The HEPN domain-containing protein from the Patescibacteria group presents a mixed chemical problem: a largely helical surface where glutamates and lysines lie close to hydrophobic side chains. A binder, here a nanobody, must cover the greasy parts without stranding the charges. All structures and binding changes below are computed predictions, and none was observed in an experiment.

Target: MKNYENLNPTKEEITTLIESAEGRIKSAKVLLKEQQYRDAISRSYYAFLDAAKALLLTKGKTAKTHEGVLSLFGLEFGKSGEVPKELFRFYKRVKKDREEADYEFLRKFSKSETEEAIKMAEKFVSFIGKKIET

Starting nanobody: QVQLVESGGGLVQAGGSLRLSCTASGRTSSILTMAWFRQAPGKEREFLATVIWSDGSTYYMDSVKGRFTISRDKGKNTVYLQMDSLKPEDTAVYYCTAATSYSARGRYWGQGTQVTVSS

Computed backbone of the complex, before any changes:
């Protein structure tokens, strides 16, 4: 029997995931300033992934793959309207952008596309952080 | 590190309007977002609206979209909630929050201001 009343592993893991998501947004902004648009897109995507994992943990759910996280997130929060459809569309859009950034070497990303991905990530992570407080 | 003072609550008739204010002090340069929540007696705390501090972009929950407007004045470190077309079900304690992080560790809360909407 464990005496860990001052330890809350799931709540701590949720908090750590949101902080990781925040760190990824900060990294994306640095990369934007350095005109490293592909890398900034990738970091923006990982902010979505970490935040989605955090919200899933509030329901005791996890997934092992990026597509698994997206699918489970849609099932748990998209159908119910607990996460607005606009934010779910942002997640899917930036995930696709990251796949293009990582695997399509002829695809070029503009500054404005990169700025938009970062803004979408900020809105998503901010919403998830607030949703967890309800 | 961040202190929040709400004002503007009170009693108002259904269909009326009210404007809440919340001023932040302390380490305000690190604020990422400010937001409004509410909690009616016997109900769970409800997120309403948020503003991203750097660019002023906003987000609303469906329950208040079209009736409530969040805005900010960066120079005064103040966020506002304009509440129009108020209904008795809007009766609650309204809380201002500020976030210096998106996690719970960086969220600060005001003491709340009562809004009562009578028919």
């Amino acid at each position: 029997m464990k005496n860990y009343e001052n330890l809350n592993p799931t709540k701590e893991e949720i908090t750590t995931l949101i902080e990781s998501a925040e760190g990824r947004i900060k990294s994306a902004k640095v990369l934007l300033k350095e005109q490293q648009y592909r890398d900034a897109i990738s970091r923006s995507y990982y902010a979505f992934l970490d935040a989605a994992k955090a919200l899933l943990l509030t329901k005791g759910k996890t997934a092992k793959t990026h597509e698994g996280v997206l699918s489970l997130f849609g099932l748990e929060f998209g159908k119910s309207g607990e996460v607005p459809k606009e934010l779910f569309r942002f997640y899917k859009r930036v995930k696709k952008d990251r796949e293009e950034a990582d695997y399509e070497f002829l695809r070029k990303f503009s500054k404005s596309e990169t700025e938009e991905a970062i803004k979408m990530a900020e809105k998503f992570v901010s919403f998830i952080g607030k949703k967890i407080e309800t | 590190q961040v202190q929040l003072v709400e004002s503007g609550g009170g009693l108002v008739q259904a269909g009326g309007s009210l404007r809440l204010s919340c001023t932040a002090s302390g380490r305000t340069s690190s604020i990422l977002t400010m937001a409004w929540f509410r909690q009616a007696p016997g109900k769970e705390r409800e997120f309403l609206a948020t503003v991203i501090w750097s660019d002023g972009s906003t987000y609303y929950m469906d329950s208040v979209k079209g009736r409530f407007t969040i805005s900010r004045d960066k120079g005064k470190n103040t966020v506002y909630l304009q509440m129009d077309s108020l209904k008795p079900e809007d009766t609650a304690v309204y809380y201002c929050t500020a976030a210096t992080s998106y996690s719970a560790r960086g969220r600060y809360w005001g003491q709340g201001t009562q809004v009562t909407v009578s028919s």

Both chains are numbered sequentially, with no antibody scheme. Every edit is to the nanobody and is compared with the working design, the best so far.

Q: Does Tyr59→Leu/Tyr102→Asn strengthen predicted binding?

A: No, it gets much weaker, and the model cannot place the binder reliably. Tyr59 in CDR2 rests on the target's Pro84, Leu87 and Phe127. Tyr102 in CDR3 lies against the target's Glu22, Val125 and Ser126, with a backbone hydrogen bond to Glu22. Losing either ring could be responsible.

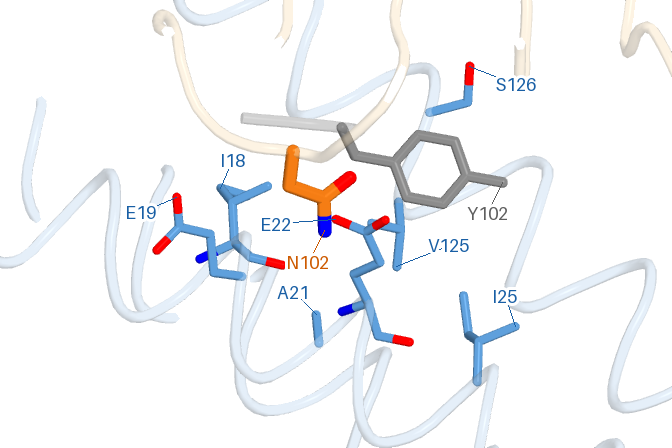
Tyr102→Asn near the target's Glu22, Val125 and Ser126, with the old side chain gray, the new one orange and target residues blue. In every panel, a dashed line is a polar contact in that particular model; the text goes by what most predictions agree on, which may be fewer bonds.

Q: Would Ser103→Ile be a predicted gain or loss?

A: A large loss, with no dependable pose. Ser103 in CDR3 touches the target's Ile18 and hydrogen-bonds to its Glu19. Isoleucine adds bulk and removes the hydroxyl, and either change may matter.

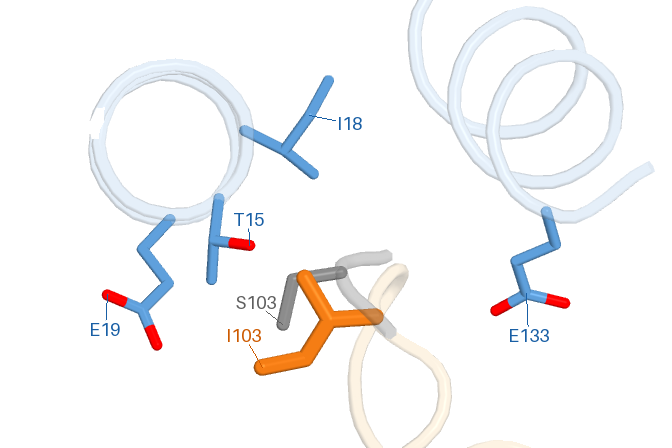
Ser103→Ile beside the target's Ile18 and Glu19.

Q: How does Leu32→Trp fare in the model?

A: Far worse, and its placement is uncertain. Leu32 in CDR1 only grazes the target's Glu22, so the contacts explain little. The large indole may disturb the binder's own loops.

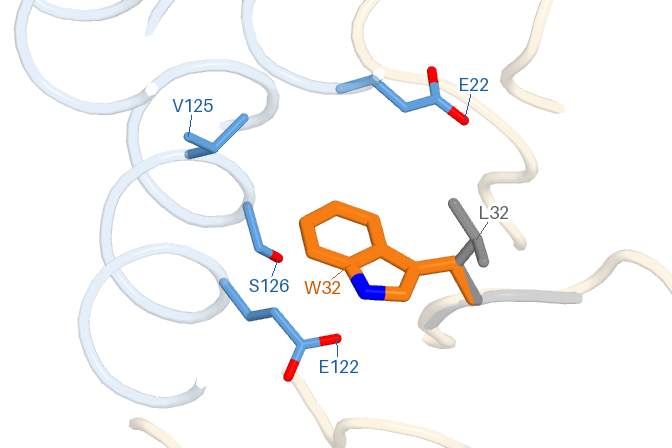
Leu32→Trp overlaid on the earlier pose, near the target's Glu22.

Q: Is Ala35→Thr/Arg107→Val expected to tighten binding?

A: No, it weakens greatly, and no convincing complex emerges. Ala35 in CDR1 sits against the target's Lys130. Arg107 in CDR3 leans on the target's Glu133 but brings a like charge near Lys130. Valine removes that charge, yet crowding at 35 or lost packing at 107 may outweigh the relief.

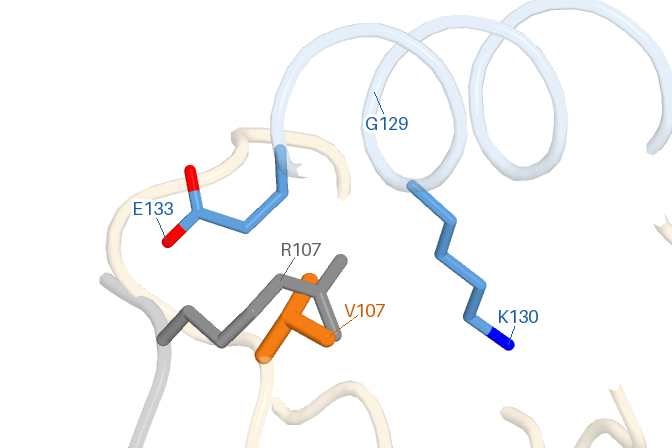
Arg107→Val near the target's Lys130 and Glu133.

Q: Would Ala104→Arg count as a gain or a loss in predicted binding?

A: A large gain, and it joins the working design. Ala104 in CDR3 merely brushes the target's Glu133. Arginine reaches the target's early helix, packing against Lys11, forming a salt bridge with Glu12 and hydrogen-bonding to Thr15. Its length and charged tip probably outweigh the contact lost between the binder's Tyr59 and the target's Leu87.

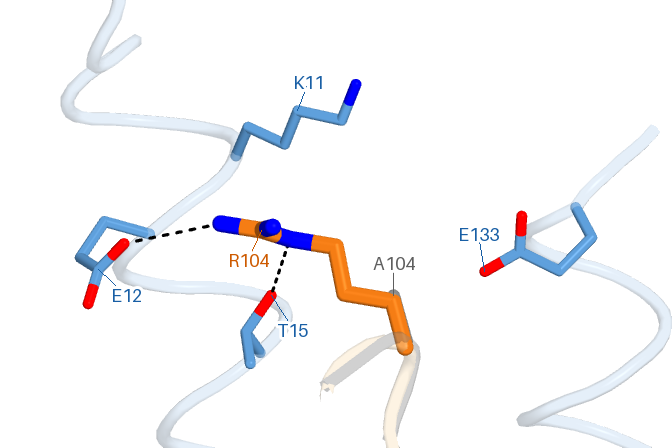
Ala104→Arg with the target's Lys11, Glu12 and Thr15.

Q: How does Arg104→Gln compare with the working design in the predictions?

A: It fares far worse, without a trustworthy pose. Glutamine can hydrogen-bond, but it is shorter and cannot form a salt bridge with the target's Glu12. Polarity alone seems insufficient.

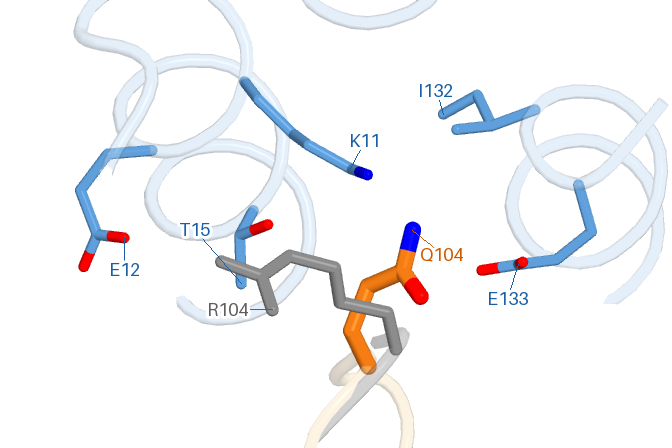
Arg104→Gln overlaid on the earlier pose, near the target's Glu12 and Thr15.

Q: Does Arg104→Pro/Arg107→Gln improve computed binding?

A: No, it falls sharply and the binder's position becomes unclear. Proline gives up arginine's reach to the target's Glu12 and Thr15 and constrains CDR3. That could suffice, so the effect of glutamine beside the target's Lys130 remains unknown.

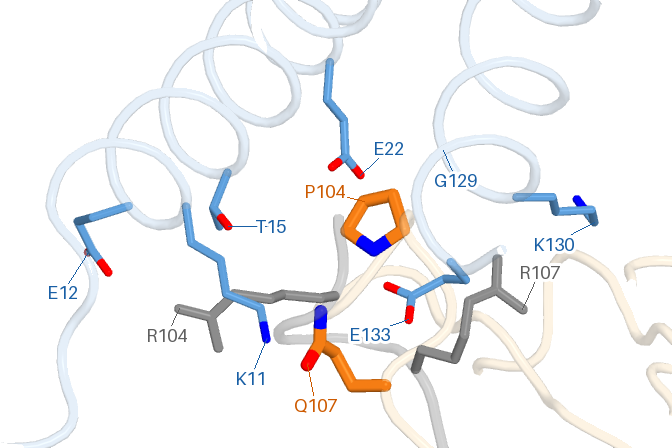
Arg104→Pro/Arg107→Gln overlaid on the earlier pose, with the target's Glu12, Thr15, Lys130 and Glu133.

Q: Is Thr50→Tyr/Tyr102→Val a modelled gain or loss?

A: A heavy loss, with no reliable docking. Thr50 in CDR2 touches and hydrogen-bonds to the target's Lys130, where tyrosine may be too large. Valine at 102 offers less surface to the target's Glu22, Val125 and Ser126. Both designs lacking Tyr102 do poorly, but each carries a second edit.

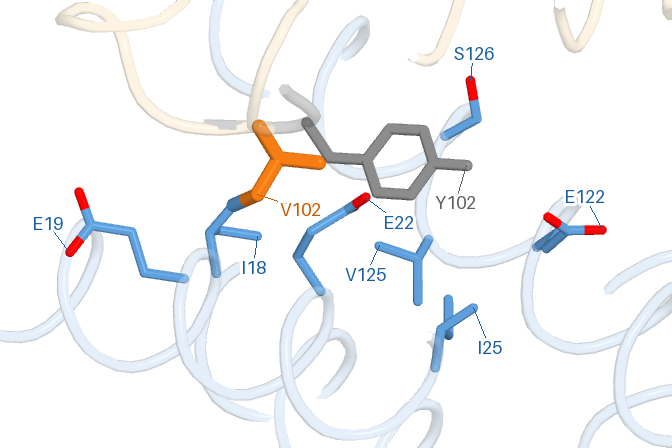
Tyr102→Val near the target's Glu22, Val125 and Ser126.

Q: How is Ala35→Met predicted to fare?

A: Far worse, with the pose unresolved. Alanine's methyl group already meets the target's Lys130, so there is probably little room for more. The earlier result with threonine fits this reading.

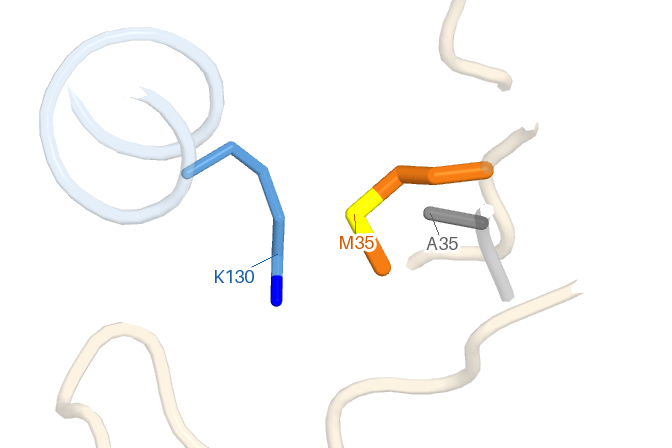
Ala35→Met beside the target's Lys130.

Q: Does Arg107→Lys strengthen binding in the model?

A: No, it is much weaker. Arginine packs against the target's Glu133, whereas lysine only skims Gly129, Lys130 and Glu133. The binder's Trp109 also loses touch with Glu133. Lysine appears to keep the awkward positive charge while surrendering the packing of arginine's broad, flat tip.

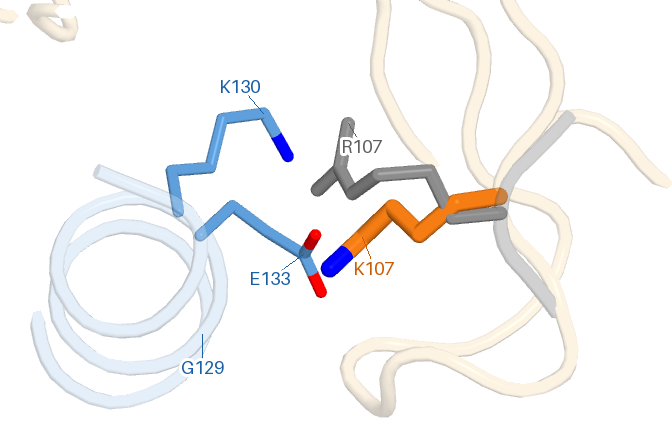
Arg107→Lys near the target's Gly129, Lys130 and Glu133.

Q: Would Arg104→Ser be a gain or a loss for predicted affinity?

A: A large loss, and the model settles on no clear arrangement. Serine is neutral and presumably too short to reach the target's Glu12 and Thr15. Like the alanine and glutamine results, this suggests a need for length, positive charge or both.

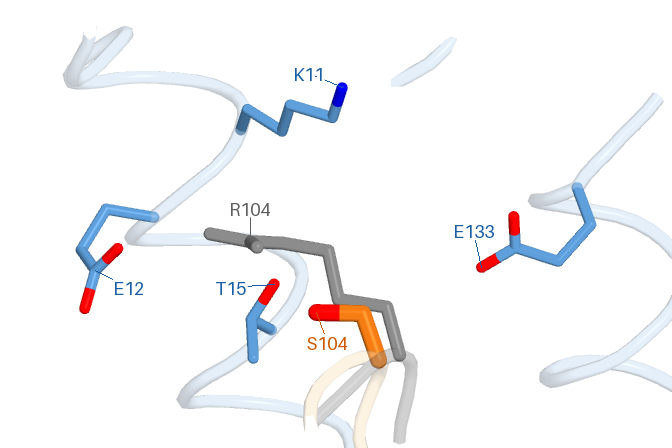
Arg104→Ser overlaid on the earlier pose, near the target's Glu12 and Thr15.

Q: How does Ser103→Asn fare computationally?

A: Far worse, with no credible pose. Asparagine could in principle hydrogen-bond to the target's Glu19, as serine does. Since both polar and hydrophobic replacements do badly, the likely constraint beside the target's Ile18 and Glu19 is size.

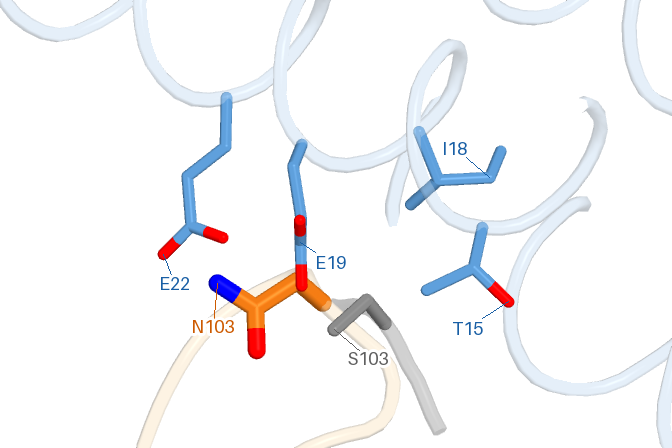
Ser103→Asn overlaid on the earlier pose, beside the target's Ile18 and Glu19.

Q: Is Tyr59→Met predicted to strengthen binding?

A: Yes, and it is carried forward. Tyrosine in the working design touches the target's Pro84 and Phe127, while methionine keeps Phe127 and trades Pro84 for Leu87. A flexible nonpolar chain may fit this hydrophobic patch better. The ring is thus dispensable, though leucine remains untested on its own.

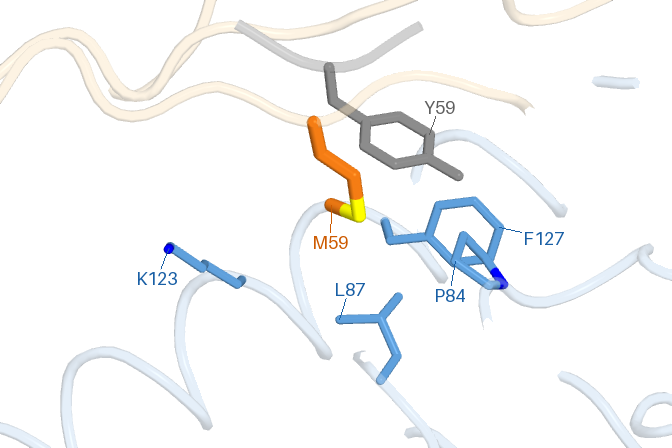
Tyr59→Met with the target's Pro84, Leu87 and Phe127.

Q: Would Thr33→Asp/Arg107→Tyr bring a computed gain or loss?

A: A gain, and both edits enter the working design. In CDR1, Thr33's hydrogen bond to the target's Lys130 gives way to a salt bridge from Asp33, which also hydrogen-bonds to the target's Ser126. Tyr107 removes the like charge, packs against the target's Lys130 and Glu133, and hydrogen-bonds to the backbone of Gly129 and Lys130.

Elsewhere, the binder's Tyr102 gains packing and a hydrogen bond with the target's Glu122. The binder's Thr50 loses its hydrogen bond to Lys130, while its Phe37 and Trp109 leave the target's Thr134 and Glu133, respectively. Better charge matching around Lys130 is a plausible explanation, but neither edit can be credited alone.

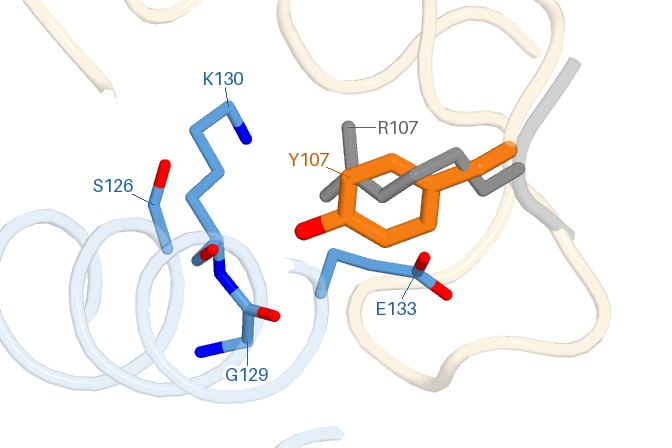
Arg107→Tyr with the target's Gly129, Lys130 and Glu133.

Q: How is Ser101→Val expected to fare against the working design?

A: Far worse. Ser101 in CDR3 hydrogen-bonds to the target's Glu22, whereas valine makes no lasting target contact. The backbone hydrogen bond from the binder's Tyr102 to Glu22 also disappears, suggesting that the serine helps position its neighbor.

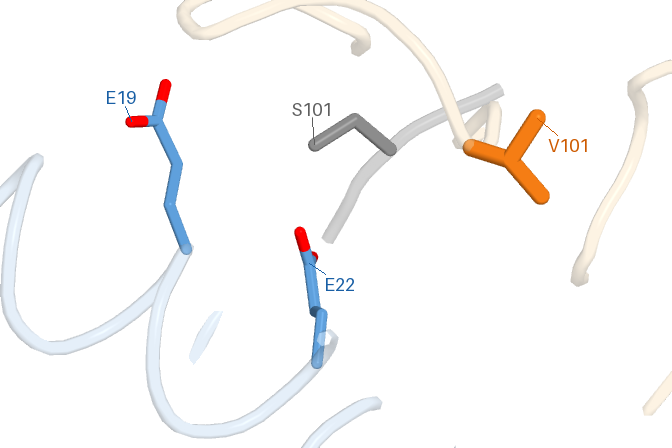
Ser101→Val near the target's Glu19 and Glu22.

Q: Does Leu32→Pro raise predicted affinity?

A: No, it drops steeply and the pose is indeterminate. Leucine's faint contact with the target's Glu22 hardly explains this. Together with the tryptophan result, it suggests that Leu32 supports the shape of CDR1.

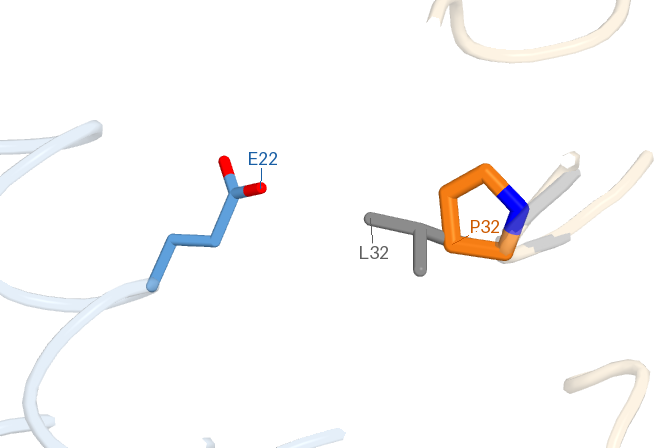
Leu32→Pro overlaid on the earlier pose, near the target's Glu22.

The best design overall carries Thr33→Asp/Tyr59→Met/Ala104→Arg/Arg107→Tyr. It is predicted to bind far better than the starting nanobody, and its interface is modelled with confidence.

Final nanobody: QVQLVESGGGLVQAGGSLRLSCTASGRTSSILDMAWFRQAPGKEREFLATVIWSDGSTMYMDSVKGRFTISRDKGKNTVYLQMDSLKPEDTAVYYCTAATSYSRRGYYWGQGTQVTVSS

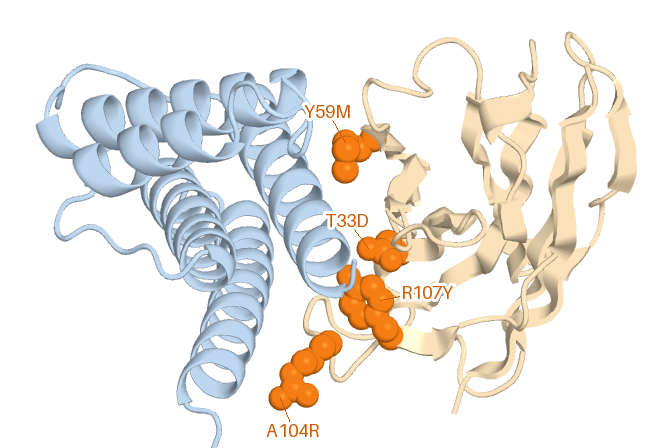
The whole final complex, with the target pale blue, the binder pale orange and side chains that differ from the start as orange spheres.

Around the target's Lys130, the predictions favor acidic Asp33 together with neutral, aromatic Tyr107, plus a small Ala35 and packing from framework Phe37 and Phe47. The target's Leu87 and Phe127 suit flexible, nonpolar Met59, with the binder's Phe47 and Met61 also covering Phe127.

Along the target's Glu19 and Glu22, they favor small hydroxyl side chains at binder positions 101 and 103. These flank Tyr102, which spans the target's Glu22, Glu122, Val125 and Ser126. Position 104 favors arginine, although in the final model it retains only its hydrogen bond to the target's Thr15, while the binder's Arg105 forms a salt bridge with Glu19.

The predictions argue against added bulk at binder positions 35 and 103, valine at 101, shorter neutral residues at 104, lysine at 107, and tryptophan or proline in place of Leu32.